# A minibinder for an Mrr-like N-terminal domain

The target was the N-terminal domain of a bacterial protein resembling the restriction protein Mrr.

Target sequence: MAIPPNAAIESELLALLATSPNGRIRTADAYDELAELHPELTVEERTLRFRESASQWANRVQFCRQHLVERGFIYPAGEGPHPNRGVWIITAAGREFQSCLV

The site spanned helical residues such as A28, Y31, A58 and Q62, a strand bearing R26, and loops carrying L48, F50, R51 and R85. A 93-residue minibinder met it mainly through helices 1, 3 and 4 and nearby loops.

Starting binder: MKNVSKETYELLRDVMFDILEYGFYEKNYEKMYKLMKEHNVTLEQAVEVMRIAGKEYYGPDGYEPSEFAKELTEAYINNFIEIYKELEEKEAQ

Backbone model:
């Protein structure tokens, strides 16, 4: 299995958001840009699968994102300075935490 | 999404947004099923709503959703159809 550990995905997501305009990214762009950091992901791991999960990759990124929300590093869905659905937005605390990882 | 009121669309759309953001959380599929029954929405109508909602979620303001996003939307719809059939069988018992 080529899917990276949750901690790696969480660090990469925060870094991606921290370097994105206004700390924001569309969710589909996040899936694609994070996947580009892991060219070892198999077609099977990226390909949508009936029933088990829509995508193992998408499911893992969503899970990791929710962990960051619980830690206060990403705004909950539909919340934050621009409460549009389909956009993930880093918080000030998330920016501070990410800067300590660099 | 013929024959679905704007108000009903918005309720189903919001649940689809939750499905798209929390695809690992199966309770959202059950919530969609419950809303369908409460508002007399057929499976065909619900699937149409879910497709429209997916386009709104991933491609607002005319932005074309990526192929991955379109495939993800269809995958979640297919999961829902399977869960819908299971729930219908349980209701028939």
């Amino acid at each position: 299995m080529a899917i990276p550990p949750n901690a790696a995905i969480e660090s990469e997501l925060l870094a991606l958001l921290a370097t994105s305009p206004n700390g924001r990214i569309r969710t589909a762009d996040a899936y694609d840009e994070l996947a580009e950091l892991h060219p070892e992901l198999t077609v099977e791991e990226r390909t949508l699968r009936f029933r088990e999960s829509a995508s193992q990759w998408a499911n893992r990124v969503q899970f990791c994102r929710q962990h960051l929300v619980e830690r206060g590093f990403i705004y909950p869905a539909g919340e934050g300075p621009h409460p549009n659905r389909g956009v993930w937005i880093i918080t000030a605390a998330g920016r501070e935490f990410q800067s300590c990882l660099v | 999404m013929k024959n679905v009121s704007k108000e009903t669309y918005e309720l189903l759309r919001d649940v689809m947004f939750d499905i798209l953001e929390y695809g690992f959380y199966e309770k959202n599929y059950e919530k969609m099923y419950k809303l369908m029954k409460e508002h007399n929405v057929t499976l065909e109508q619900a699937v149409e709503v879910m497709r429209i909602a997916g386009k709104e979620y991933y491609g607002p303001d005319g932005y074309e959703p990526s192929e991955f996003a379109k495939e993800l939307t269809e995958a979640y719809i297919n999961n829902f159809i399977e869960i819908y059939k299971e729930l219908e069988e349980k209701e028939a018992q």

All structures and binding outcomes here were computed, and none came from an experiment. Each round made replacements in the reference, the best binder up to that point.

## Helix 4 and its neighbors

Round 1 tried Y57->Q + L72->M. Binder Y57 had rested against target T27, R85 and G86, while L72 touched target Y31, L48, A54 and A58. The predicted effect was strongly negative, and the binder could not be placed reliably. Losing the ring at 57 may have been enough, though the methionine's share was unknown.

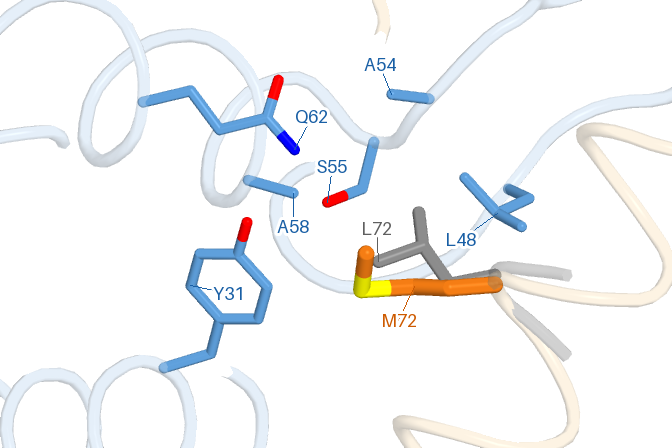
L72->M near target Y31, L48 and A58, with the old side chain gray, the new one orange and target residues blue. In every panel, a dashed line is a polar contact in that particular model; the text goes by what most predictions agree on, which may be fewer bonds.

Round 2 combined F68->I + A69->L + E86->S. Binder F68 had contacted target Y31, A69 grazed target A28, and E86 formed a salt bridge with target R51. A large negative effect was predicted, with no dependable binding geometry. The lost ring, added bulk or missing charge could each have contributed.

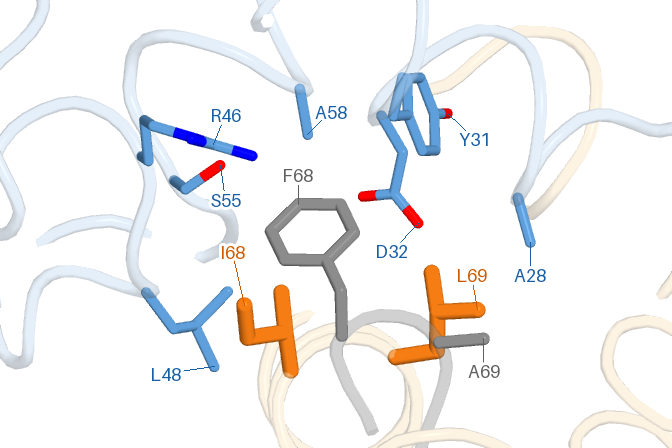
F68->I + A69->L near target A28, Y31 and R46.

In round 3 came F17->Q + A75->L. Binder F17 had leaned on target R85 and hydrogen-bonded to it through the backbone; A75 sat against target L48 and A54. The predicted effect was negative, and the placement became uncertain. Leucine may have crowded a space suited to alanine, or glutamine may have supported the arginine less well.

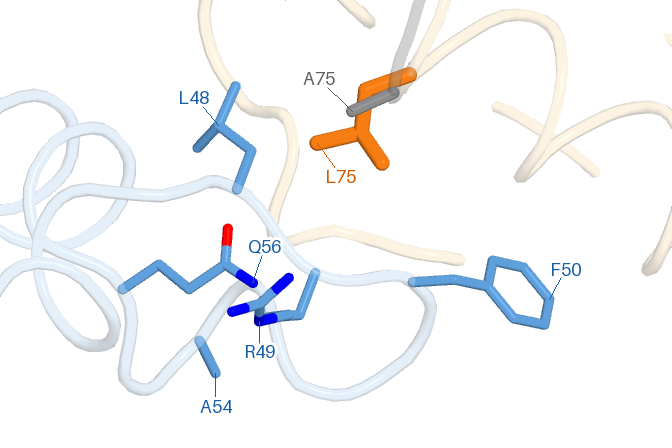
A75->L near target L48, F50 and A54.

Round 4 paired F17->Y + Y76->W. F17 adjoined target R85, and binder Y76 had touched target A54 and hydrogen-bonded to Q62. The prediction was sharply negative, with no trustworthy model of the complex. Both positions stayed aromatic, suggesting that exact shape or polar-group placement mattered at one or both.

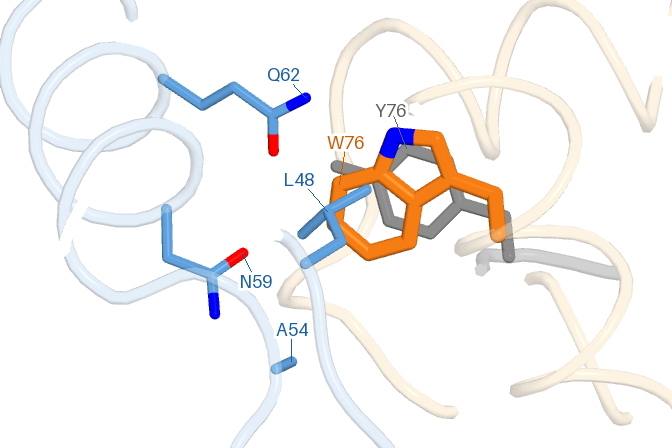
Y76->W near target L48, A54 and Q62.

## The loops and the central helical face

Round 5 made the single replacement F24->P, at a binder loop residue that had lain against target Q62 and F63. Its predicted effect was positive, and this became the reference. Proline touched target S53 instead. Binder E21 gained contact with target A77 and Y58 with target T27, while Y22 lost its contacts with target R65 and A77. Proline restricts the backbone, so it may have favored a better-fitting loop shape.

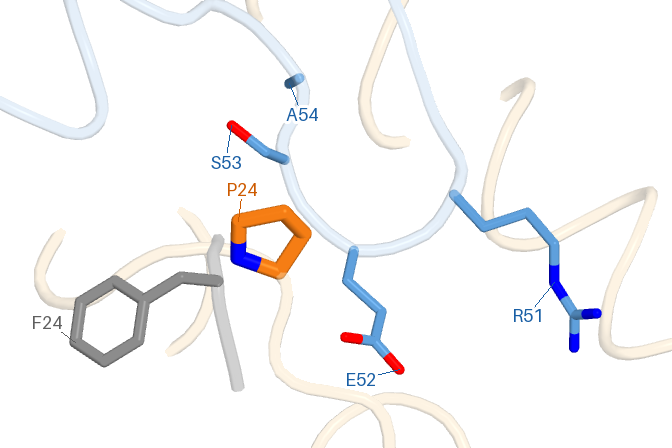
F24->P near target R51, S53 and A54.

Round 6 introduced S66->H + Y76->F. Binder S66 had hydrogen-bonded to target D32, and Y76 to target Q62. The predicted effect proved heavily negative, leaving the binder's position unresolved. Phenylalanine lacks tyrosine's hydrogen-bonding hydroxyl, but a bulky histidine in the loop was also a possible cause.

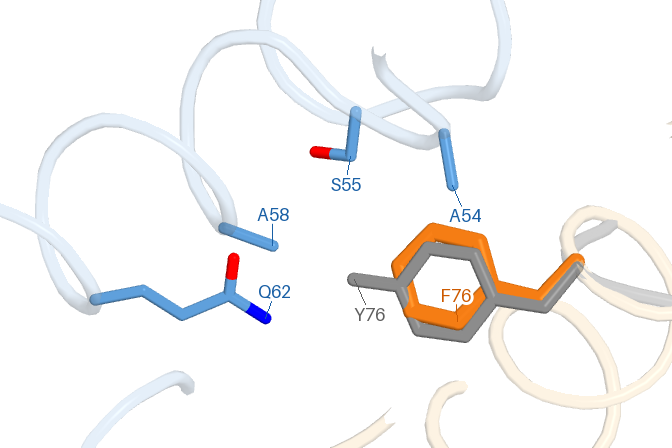
Y76->F near target A54, A58 and Q62.

Round 7 brought G23->N + S66->T + F68->Y. Binder G23 had only brushed target Q62, S66 bonded to target D32, and F68 nestled among target Y31, R46, W57 and A58. The predicted effect was strongly positive, and all three were carried forward.

Y68 kept the ring contacts and added hydrogen bonds to target S55 and the backbone of A58. N23 made a backbone hydrogen bond to target Q62, and T66 traded the D32 bond for contact with target A28. Binder N79 and E82 gained contact with target F50, although F17 and E21 lost hydrogen bonds to target R85 and W88, respectively. Adding a hydroxyl to an already well-seated ring was a plausible source of the gain, but no replacement was tested alone.

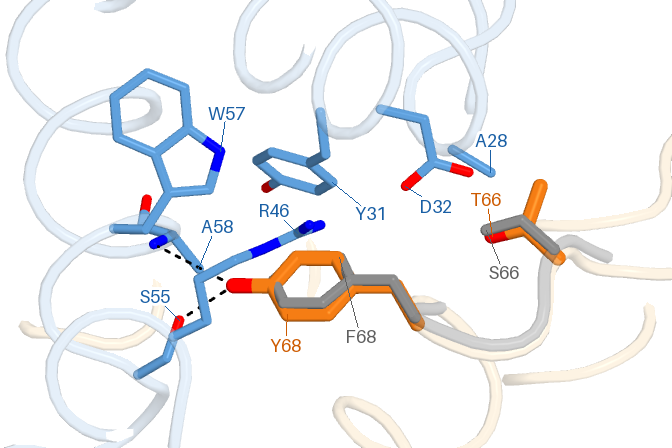
F68->Y + S66->T near target A28, Y31, S55 and A58.

Round 8 tested Y58->L + A75->F + Y76->D. Binder Y58 had covered target T27 and A28, with a backbone hydrogen bond to R26. A75 touched target L48, and Y76 bonded to target Q62. The predicted outcome was strongly negative, and no convincing complex emerged. Two lost tyrosines and a large ring in alanine's place probably spoiled the fit.

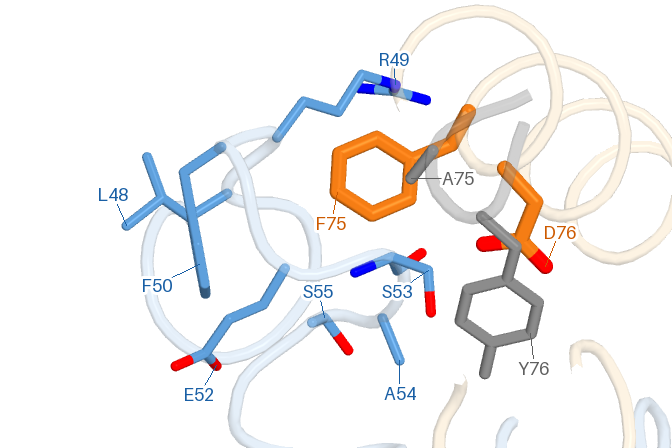
A75->F + Y76->D near target L48, F50 and A54.

Round 9 revisited that face with Y58->F + Y68->K + A75->V. Binder Y58 lay on target T27 and A28, Y68 among target Y31, R46, W57 and A58, and A75 beside target L48. The predicted effect was large and negative, with no reliable placement. Lysine removed the ring and brought positive charge near target R46, a likely liability, though the two milder changes could also have mattered.

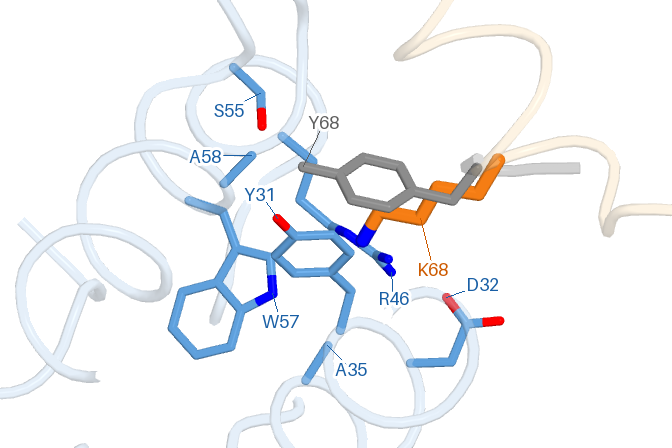
Y68->K near target Y31, R46 and W57.

## The arginine-bearing edges

Round 10 applied Y22->E + N23->G + E26->Y. Binder Y22 had pressed on target Q62, N23 bonded to it through the backbone, and E26 formed a salt bridge with target R51. The net predicted effect was negative. E22 and G23 only skimmed the target, and Y26 made no stable contact. Binder F17 and E21 recovered their earlier hydrogen bonds, but E21 lost its salt bridge with target R85. Two lost charge pairs and a looser loop probably outweighed those gains.

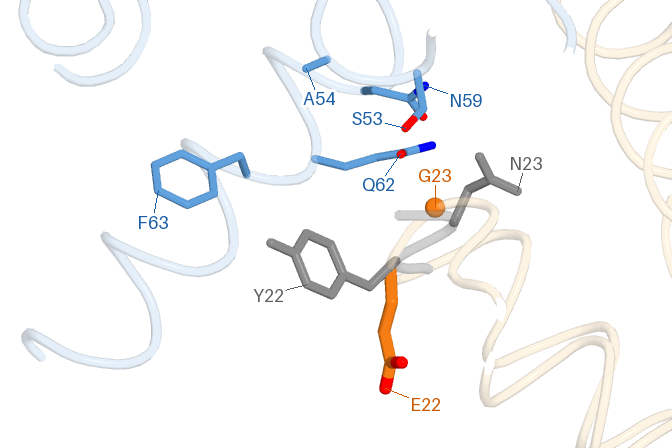
N23->G + Y22->E near target N59, Q62 and F63.

Round 11 joined D18->N + I83->V. Binder D18 had formed a salt bridge with target R85, while I83 scarcely reached target R51. A positive effect was predicted, making this the new reference. N18 held R85 with a hydrogen bond, V83 settled against target F50, and binder E21 gained packing against R85. Binder Y63 and L72 lost contact with target R26 and L48, respectively. The nonpolar contact with F50 may have helped, and a neutral partner for R85 seemed sufficient while E21 supplied the charge.

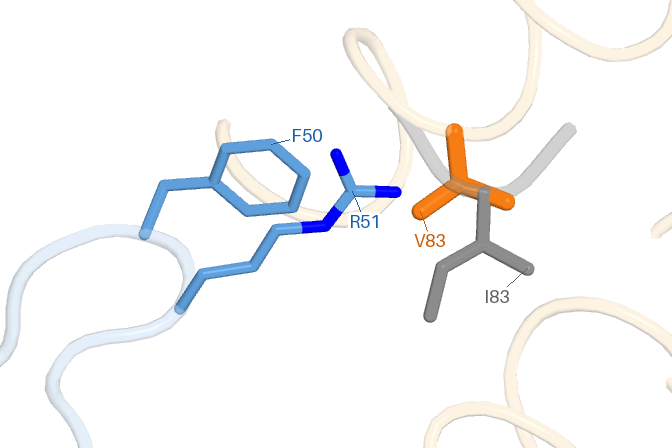
I83->V near target F50 and R51.

Round 12 changed one loop residue, E64->R, whose backbone had hydrogen-bonded to target R26. The predicted effect was strongly negative. R64 made only fleeting contact with R26. Elsewhere, binder Y68 lost its bond to the backbone of target A58, and V83 left target F50. Repulsion between arginines or an altered loop shape was conceivable, but the contacts did not explain why the losses spread so far.

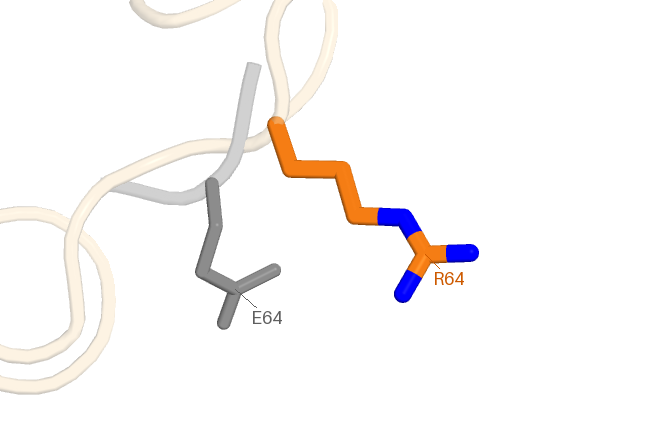
E64->R, with no target residue near enough to be drawn.

Round 13 consisted of E21->A + Y68->Q. Binder E21 had packed and formed a salt bridge with target R85. Y68 had touched target Y31 and W57 and bonded to the backbones of R46 and A58. The prediction turned steeply negative, without a credible bound arrangement. Alanine could not pair with arginine, and glutamine probably could not replace a broad ring.

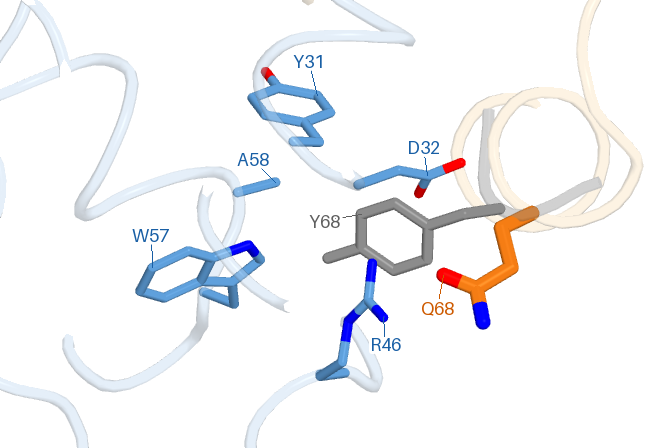
Y68->Q near target Y31, R46, W57 and A58.

## Helix 3 and its surroundings

Round 14 tried P24->L + Y58->I. Binder P24 had been just within reach of target S53, while Y58 contacted target R26, T27 and A28. The predicted effect was strongly negative, and the binder's placement was unclear. The cost may have come from losing proline's stiffness, tyrosine's fit, or both.

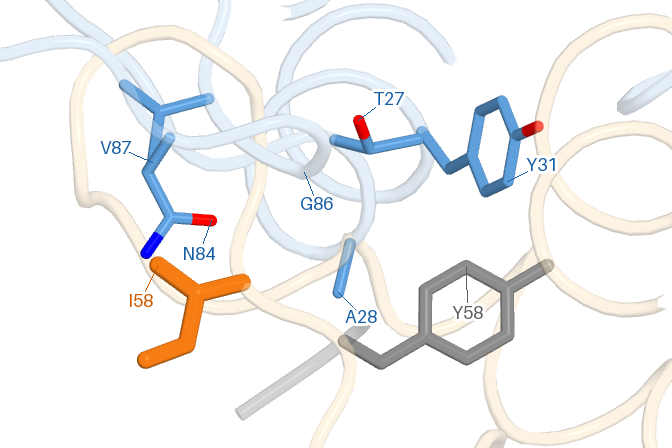
Y58->I near target T27, A28 and Y31.

Round 15 grouped Y57->Q + L72->Y + V83->M. Binder Y57 had lain against target T27, R85 and G86, L72 against target Y31 and A58, and V83 against target F50. Here the predicted effect was very negative, with no well-defined complex. Crowding at 72 or 83 may have compounded the loss of the ring at 57.

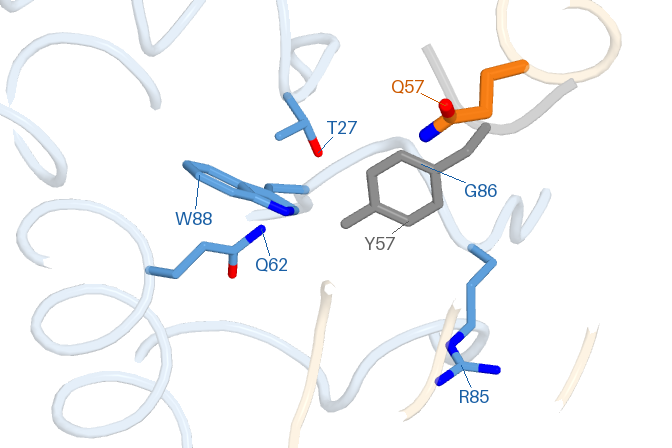
Y57->Q near target T27, R85 and G86.

Round 16 made Y57->M alone, at the same contact with target T27, R85 and G86. A large negative effect was predicted, and the binder could not be positioned with confidence. Methionine is sizeable and nonpolar, so those properties alone seemed insufficient. Tyrosine's flat ring, and perhaps its hydroxyl, probably suited the arginine and the exposed glycine backbone.

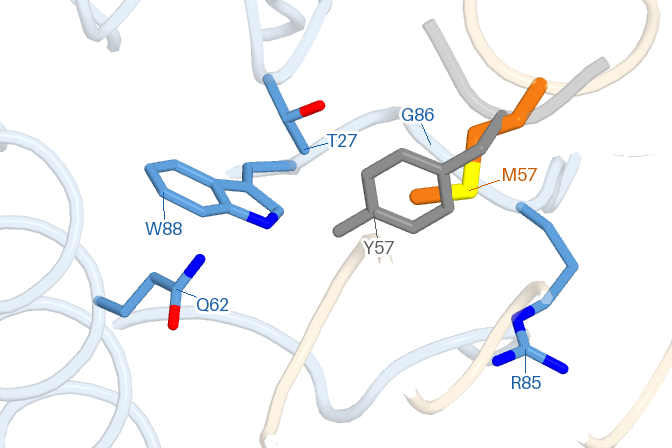
Y57->M near target T27, R85 and G86.

## What the target wants from a binder

The best design came from round 11 and carried D18->N + G23->N + F24->P + S66->T + F68->Y + I83->V. It was predicted to bind far better than the start, with a confidently modelled interface.

Final binder: MKNVSKETYELLRDVMFNILEYNPYEKNYEKMYKLMKEHNVTLEQAVEVMRIAGKEYYGPDGYEPTEYAKELTEAYINNFIEVYKELEEKEAQ

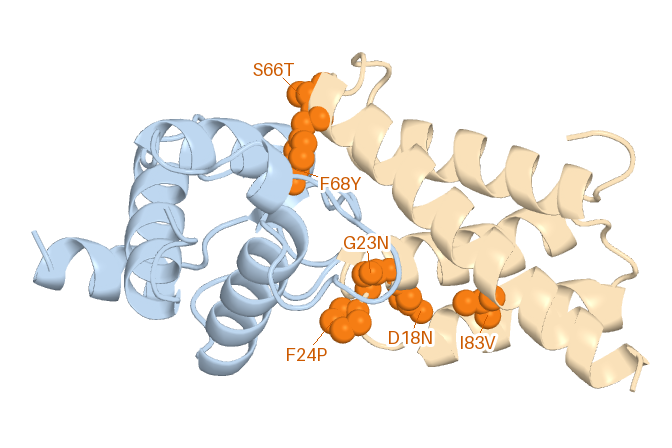
The final complex, with the target pale blue, the binder pale orange and side chains that differ from the start as orange spheres.

The predictions favored tyrosine at binder 57, against target T27, R85 and G86, and at 68, against target Y31 and W57 with hydrogen bonds to nearby backbone. Proline was preferred to phenylalanine at 24, and glutamate to arginine at 64. The evidence for 24, 57 and 64 came from single replacements.

More tentatively, they favored keeping binder Y58 over target T27 and A28, L72 against target Y31 and A58, a small A75 and hydrogen-bonding Y76 beside target L48, and V83 against target F50. At the edges, binder F17, N18 and E21 held target R85, while E26 and E86 paired with target R51.

The changes to avoid, on these predictions, were removing the rings at 57 or 68, enlarging 75, and placing positive charge near the target's arginines.